The target is a cold shock domain-containing protein from Bradyrhizobium: MPKGMVKLFKEDKGFGFIKPDTGGEDIFFHVTSLLPGVTPRPGDRVTFELGVDRRTGRSRADKVMMG

The starting binder is an antibody Fv: VH: EVQLVESGGGLVQPGGSLRLSCAASGFTLRRHIMNWVRQAPGKGLEWVGEIGNIFGTVTTHYAESVKGRFTISRDDSKNSLYLQMNSLKTEDTAVYYCARVGGSEYLEYWGDSPTAPWGQGTTVTVSS VL: DIVMTQTPLSLSVTPGQPASISCKSSQSLVDYDGVNLLNWVLQKPGQSPQRLIYEASTRDSGVPDRFSGSGSGTDFTLKISRVEAEDVGVYYCMQSLEPLTFGQGTKLEIK

The predicted pose of the binder on its target:
């Protein structure tokens, strides 16, 4: 399972970014991809699945959970 | 400036092969879904295939009309996209475009332009 | 595959008059956040295609405000409030929720 650290979360706009442990570009997530009860803050460790975002054509994080 | 430039079109006999190139500038091509789209003379736009990247894993999808005959690839060191066309048929005669379609304002968070560029196209003629 | 159906397939419009193009998809184009992944693309004579509208109603930079997109789910409309000579060309709707599919195109001409 890919892991990373929350870089930012724009709660008022419903999206954020994860810095992946493996390096490379930051990975976008939308609040609809957060598992129930997850409230990410910058610096939080997260585990997620990888998917494609058809709005941007880039990778996105799905099923984001704490830890 | 974001730009796509196709090349490699030409005249080829049925059953022949041709390789098209698409050079990207102003963005890192491997980070996006890229598409080949074609347009036969006097006809509408037809999707040919796509190449994407899910965190280092290349993905490709093709229209049924070209599956098994066409292959999309890219060369990250040249920031270029390719379409290898084999077993060409007269119905493959078209102008071929490469395009980046995912142009949302979210792209600005990576420092990318939210534009959705198309190249100018390259013409493939398969003689009847 | 998601089938895109445009009507009409051609329009002949007096300059300064409005134009309207309908696009229907065989299934919902809604993605996350309630966003419709429907695009409008214009191909002017002798030119490559260019995107005008994305996410059903958002104009690309540099697109005049006389172009507007609307609709949701499976039914979408492109409107041109006052057609100008430079607007001639073929208009395509295109879904991007899945691998791309296009409508048949609507040819806009000045009469």
């Amino acid at each position: 399972m890919p892991k990373g650290m929350v870089k930012l979360f724009k709660e008022d706009k419903g999206f954020g970014f994860i810095k992946p442990d493996t390096g490379g570009e930051d990975i976008f997530f939308h609040v609809t991809s957060l598992l129930p009860g997850v409230t990410p803050r910058p610096g939080d460790r997260v585990t997620f699945e990888l998917g494609v975002d058809r709005r941007t054509g880039r990778s996105r994080a799905d099923k984001v959970m704490m830890g | 400036e974001v730009q796509l430039v196709e090349s490699g079109g030409g005249l080829v006999q049925p059953g022949g092969s041709l390789r098209l190139s698409c050079a990207a500038s102003g963005f890192t091509l491997r980070r996006h879904i890229m598409n080949w789209v074609r347009q036969a003379p006097g006809k509408g736009l037809e999707w040919v295939g796509e190449i994407g990247n899910i965190f280092g894993t290349v993905t490709t999808h093709y229209a049924e009309s070209v599956k098994g005959r066409f292959t999309i690839s890219r060369d990250d060191s040249k920031n270029s996209l390719y379409l290898q066309m084999n077993s060409l048929k007269t119905e493959d005669t078209a102008v071929y475009y490469c395009a980046r379609v995912g142009g949302s304002e979210y792209l600005e968070y990576w420092g990318d332009s939210p534009t959705a560029p198309w190249g100018q196209g390259t013409t493939v003629t398969v003689s009847s | 595959d998601i089938v895109m159906t445009q009507t009409p397939l051609s329009l002949s419009v007096t300059p300064g008059q409005p134009a309207s193009i309908s696009c229907k998809s065989s299934q919902s184009l809604v993605d996350y956040d309630g966003v419709n992944l429907l695009n409008w693309v214009l191909q002017k004579p002798g030119q490559s295609p260019q995107r005008l509208i994305y996410e059903a109603s958002t104009r690309d930079s540099g697109v005049p405000d006389r172009f507007s997109g609307s609709g949701s789910g499976t039914d979408f409309t492109l409107k041109i409030s006052r057609v100008e000579a430079e607007d001639v060309g073929v208009y395509y709707c295109m879904q991007s929720l899945e691998p791309l599919t296009f409508g048949q195109g609507t040819k806009l001409e000045i009469k």

The site combines aromatic strand residues (F15, F17, F28), an aliphatic patch (I27, L50, V52) and an arginine-rich stretch from R54 to R60. Binder residues carry a VH or VL label, unlabelled residues are the target's, and numbering is sequential along each chain. All structures and binding outcomes here are computed predictions, not measurements.

## Mutant 1: Two smaller side chains

Problem: What's the call on VH F55L/VL V35S: keep, cut or indifferent?

Solution: Indifferent; predicted binding is flat. VH L55 holds I27 and L50 but gives up P20 and T22, while VL S35 trades packing against R55 for a hydrogen bond. The effects may cancel, or both may be small. The starting design remains the running best.

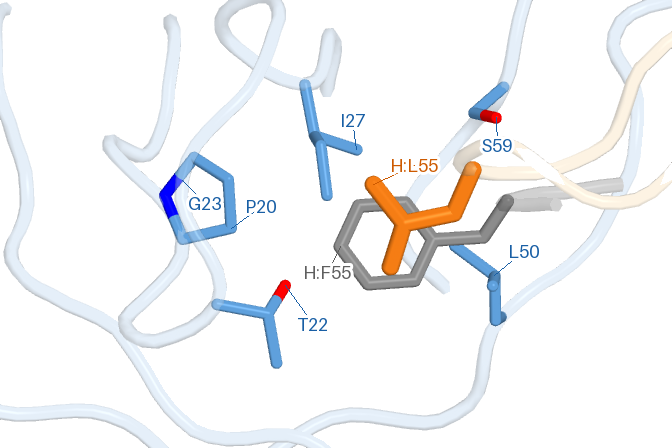
VH F55L near P20, T22, I27 and L50, with the old side chain gray, the new one orange and target residues blue. These views use one predicted model apiece and draw its polar contacts as dashes; a bond that most other predictions lack is treated as absent in the text.

## Mutant 2: A CDR-H3 glycine

Problem: Is VH G102V an upgrade or a downgrade for binding?

Solution: A predicted downgrade. Valine rests against R55 and T56, which glycine only grazes, but VH I33 loses R54 and VH W110 loses its hydrogen bond to the D26 backbone. The branched side chain may shift its neighbors.

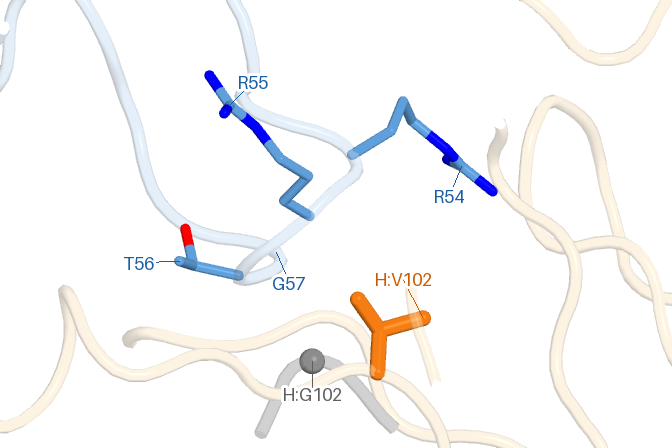
VH G102V beside R54, R55, T56 and G57.

## Mutant 3: CDR-H1 and CDR-L3

Problem: Does VH H32T/VL P99Y help or harm binding?

Solution: It harms predicted binding. Threonine lacks the histidine's packing against R58, and VL Y99, like the proline, hardly reaches R54. The missing ring is a plausible cause, though the pair cannot be separated.

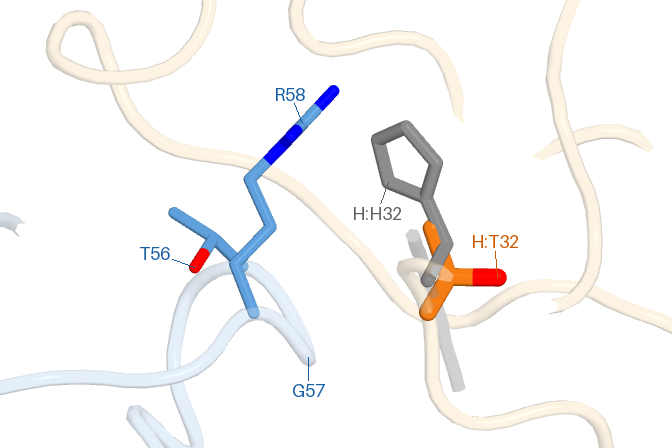
VH H32T near T56, G57 and R58.

## Mutant 4: A hydroxyl and two charges

Problem: What happens to affinity with VH Y109F/VL V35D/VL S96R?

Solution: Predicted affinity falls. VH F109 adds K10 to its contacts, VL D35 forms a salt bridge with R55, and VL R96 hydrogen-bonds to R54. However, CDR-H3 loses contacts with R55, T56 and D26, and VL D33 approaches the like-charged D53. Those costs may outweigh the gains.

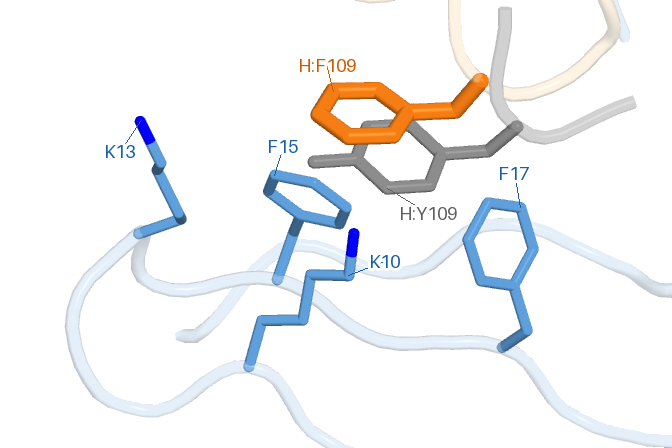
VH Y109F with K10, K13, F15 and F17.

## Mutant 5: Tyrosine to aspartate

Problem: Keep, cut or indifferent on VH Y106D?

Solution: Cut; modelled binding worsens. The tyrosine spans F15, F28, R55 and T56, and a short, charged aspartate probably suits the two phenylalanines poorly. The mutant cannot be placed reliably, so its contacts are unknown.

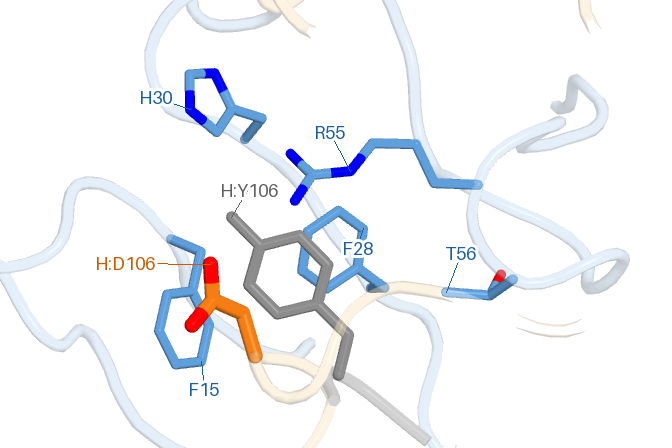
VH Y106D laid onto the earlier design's pose, near F15, F28, R55 and T56.

## Mutant 6: Glycine and phenylalanine

Problem: Does VH S104G/VL D33F make an upgrade or a downgrade?

Solution: A downgrade in predicted binding. VL F33 keeps H30 and adds F28 and R60, but VH G104 largely lets go of R55, and VH L107 loses R58. Removing an acid near so many arginines may also cost something.

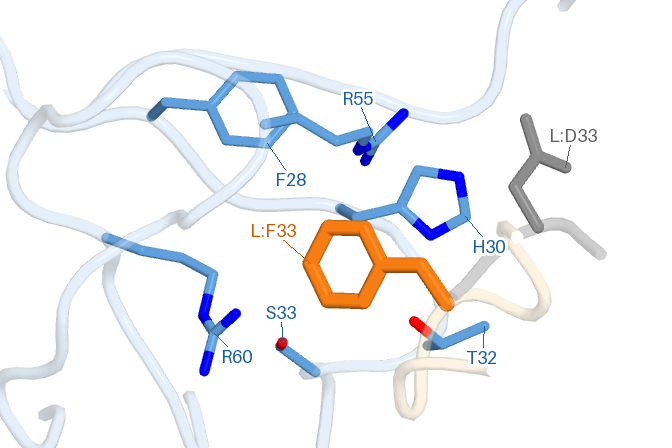
VL D33F among F28, H30, R55 and R60.

## Mutant 7: Tryptophan to serine

Problem: Put plainly, does VH W110S help or harm?

Solution: It harms computed binding. Tryptophan lies against F17, F28 and R58 and hydrogen-bonds to the D26 backbone. Serine makes no lasting contact, presumably because it is too short.

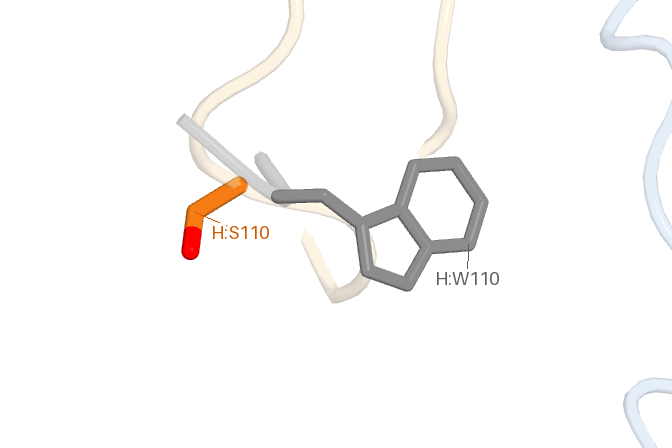
VH W110S with the old binder laid onto the new pose and no target residue close enough to draw.

## Mutant 8: CDR-H1 and CDR-L1

Problem: Where does affinity go with VH H32F/VL V35T?

Solution: Predicted affinity rises, and this becomes the running best. VH F32 keeps a ring against R58, while VL T35 retains valine's packing on R55 and adds a hydrogen bond. Aromatic faces and hydroxyls both suit arginine, so either mutation could be responsible.

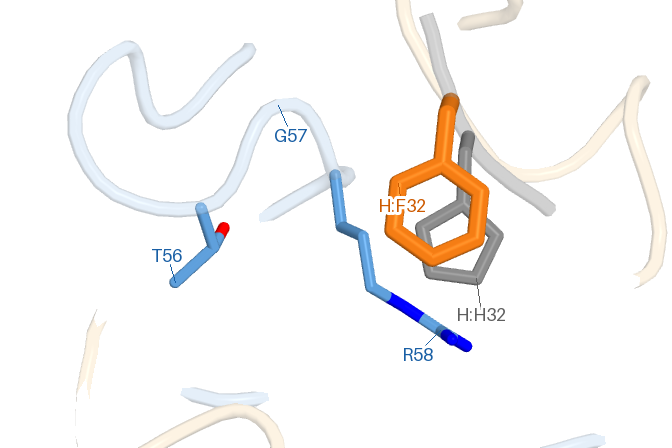
VH H32F beside T56, G57 and R58.

## Mutant 9: Around the arginine loop

Problem: What's the call on VH G102Y/VL D31I/VL T35R?

Solution: Indifferent; predicted binding is flat, and the running best stands. VH Y102 gains packing and a hydrogen bond to R54, and VL I31 removes an acid near D53. VL R35, however, replaces a hydrogen bond to R55 with a like charge, possibly offsetting those gains.

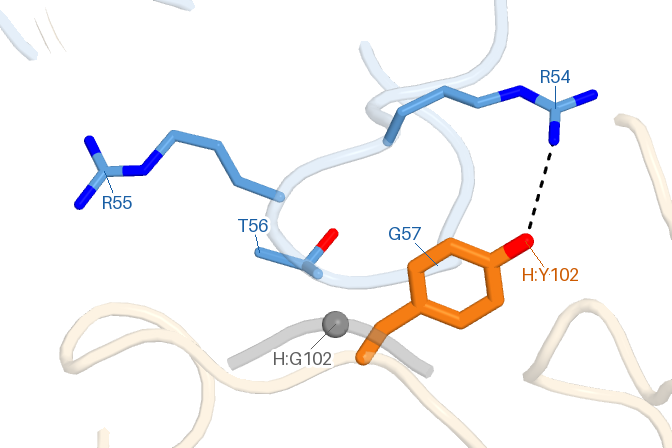
VH G102Y with R54, R55, T56 and G57.

## Mutant 10: Tryptophan to glycine

Problem: Is VH W110G an upgrade or a downgrade?

Solution: A large predicted downgrade. Glycine has no side chain to replace the indole against F17, F28 and R58, and no reliable pose emerges. As with serine, the result suggests that the tryptophan is an anchor.

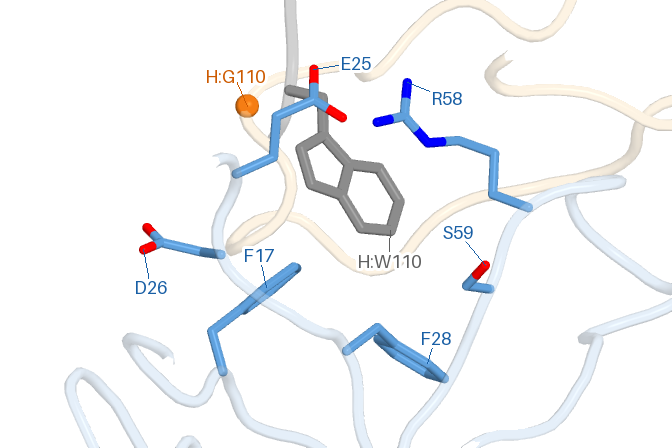
VH W110G laid onto the earlier design's pose, near F17, D26, F28 and R58.

## Mutant 11: One extra carbon

Problem: Does VH V101L help or harm binding?

Solution: Neither, really, in the prediction, so it is not carried forward. Valine only brushes G57, whereas leucine settles against both G57 and R54. VH I33 loses R54 in turn, so one contact seems to replace another.

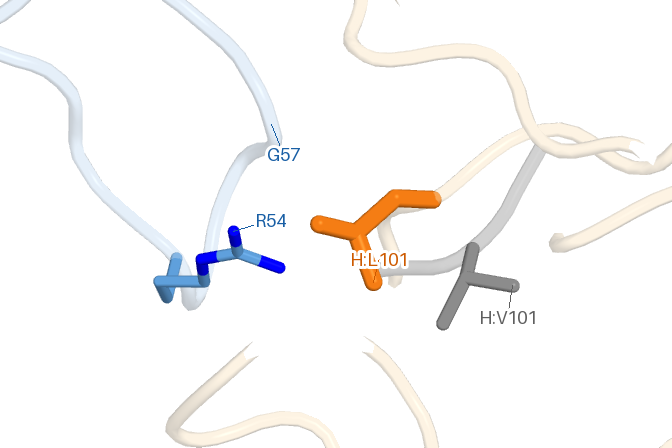
VH V101L next to R54 and G57.

## Mutant 12: CDR-H2 and CDR-L3

Problem: What does VH N53Y/VH I54L/VL L97Q do to affinity?

Solution: Computed affinity falls. VH L54 adds V52 to its contacts and VL Q97 stays at the fringe of R54, but VH Y53 loses a backbone hydrogen bond to S59. That loss is a likely contributor, though it is not isolated here.

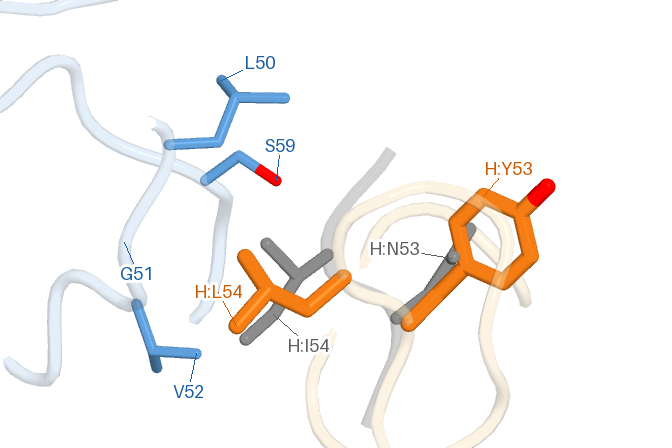
VH N53Y/VH I54L near L50, G51, V52 and S59.

## Mutant 13: Three arginine partners

Problem: Keep, cut or indifferent on VH W110R/VL L37Q/VL E55Y?

Solution: Cut; predicted binding is far worse. The mutations remove the tryptophan, the leucine against R54 and R55, and the glutamate paired with R55. VH R110 might also repel R58, but there is no trustworthy pose to show it.

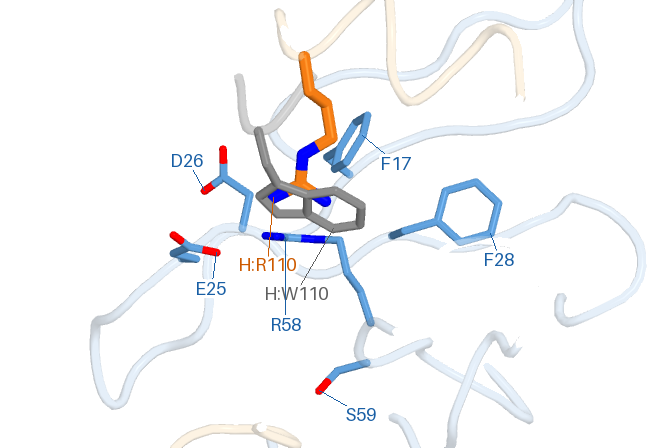
VH W110R with F17, D26, F28 and R58.

## Mutant 14: Prolines and a glycine

Problem: Is VH E105P/VL P99G/VL L100P an upgrade or a downgrade?

Solution: A predicted upgrade, and the new running best. None of these positions does more than graze the target, before or after. Elsewhere, VH W110 gains packing against E25 and VL E55 against R55, while VL Y32 loses D53 and VH Y106 loses T56. These contacts don't clearly explain the gain; altered loop shape might.

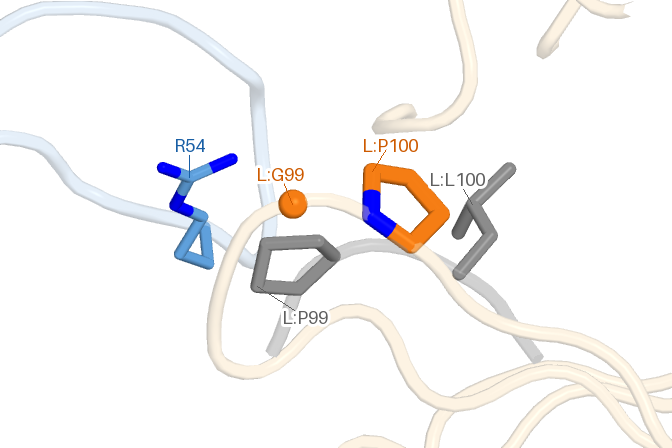
VL P99G/VL L100P near R54.

## Mutant 15: A CDR-L1 tyrosine

Problem: Does VL Y32P help or harm?

Solution: It helps predicted binding and joins the running best. The tyrosine by now rests against R60, whereas proline only skims T32. Neighboring VL D33 gains a hydrogen bond to T32 and a salt bridge with R60, suggesting that proline positions the acid better or clears its way.

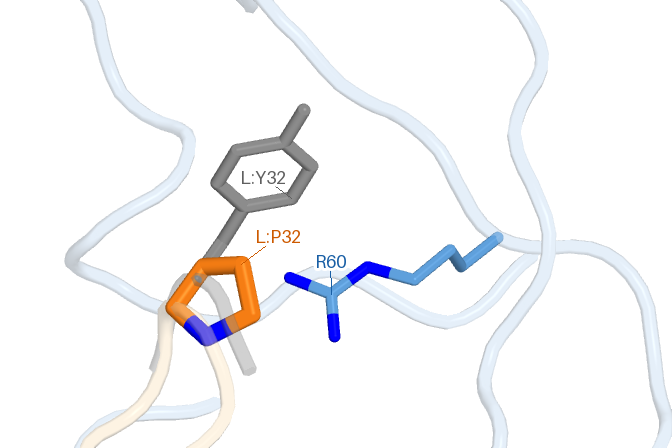
VL Y32P beside R60.

## Mutant 16: Two CDR-H3 positions

Problem: What happens to affinity with VH G102S/VH Y109V?

Solution: Predicted affinity falls. VH S102 gains a hydrogen bond to the R54 backbone. VH V109 touches F15, F17 and F28 but lacks the tyrosine's reach to L8 and its hydrogen bond to D26. VH Y106 also loses F15 and T56, and VH N53 its bond to S59. Either mutation could drive these wider losses.

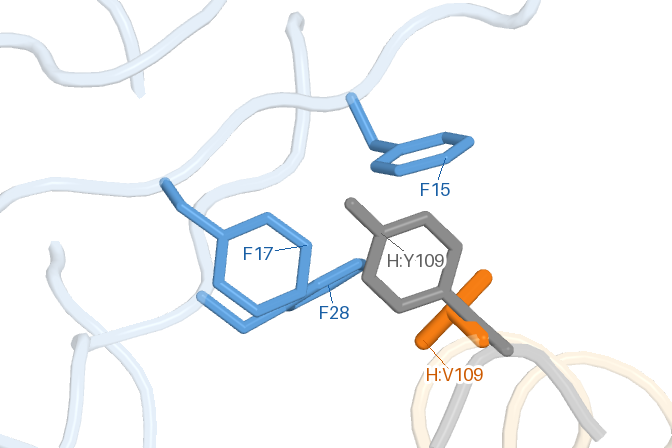
VH Y109V near F15, F17 and F28, with the old binder laid onto the new pose.

## What this target wants

The overall best is mutant 15, which carries VH H32F/E105P and VL Y32P/V35T/P99G/L100P and is predicted to bind far better than the start.

Its sequence is: VH: EVQLVESGGGLVQPGGSLRLSCAASGFTLRRFIMNWVRQAPGKGLEWVGEIGNIFGTVTTHYAESVKGRFTISRDDSKNSLYLQMNSLKTEDTAVYYCARVGGSPYLEYWGDSPTAPWGQGTTVTVSS VL: DIVMTQTPLSLSVTPGQPASISCKSSQSLVDPDGTNLLNWVLQKPGQSPQRLIYEASTRDSGVPDRFSGSGSGTDFTLKISRVEAEDVGVYYCMQSLEGPTFGQGTKLEIK

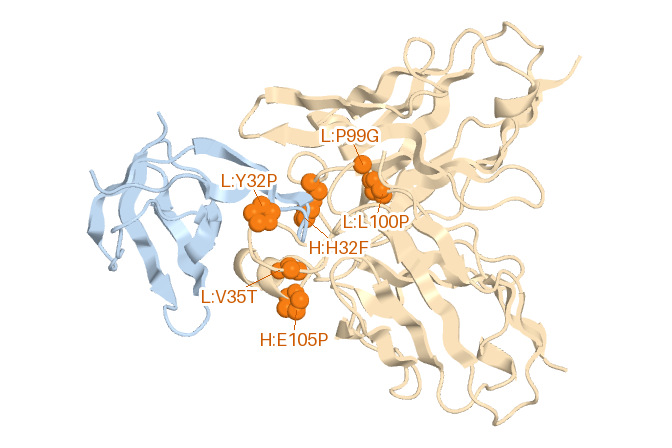
The final complex, with the target pale blue, the binder pale orange and side chains that differ from the start as orange spheres.

The predictions favor large CDR-H3 aromatics over F15, F17 and F28. Single mutations make the case for VH W110 and VH Y106, while support for VH Y109 comes only from combinations. In CDR-H2, hydrophobic VH I54 and VH F55 cover the aliphatic patch, with leucine apparently tolerated at VH 55, and VH N53 bonds to S59.

Around the arginines, the favored design uses acids: VH E50 for R54, VH D112 for R58, and VL D33 for R55 and R60. A ring at VH 32 and threonine at VL 35 are favored as a pair. Loop shape seems to count too, given the predicted gains from VL P32 and the combined proline and glycine mutations.

The predictions argue against replacing the central aromatics with small or charged residues, and against adding local contacts at the expense of established ones nearby.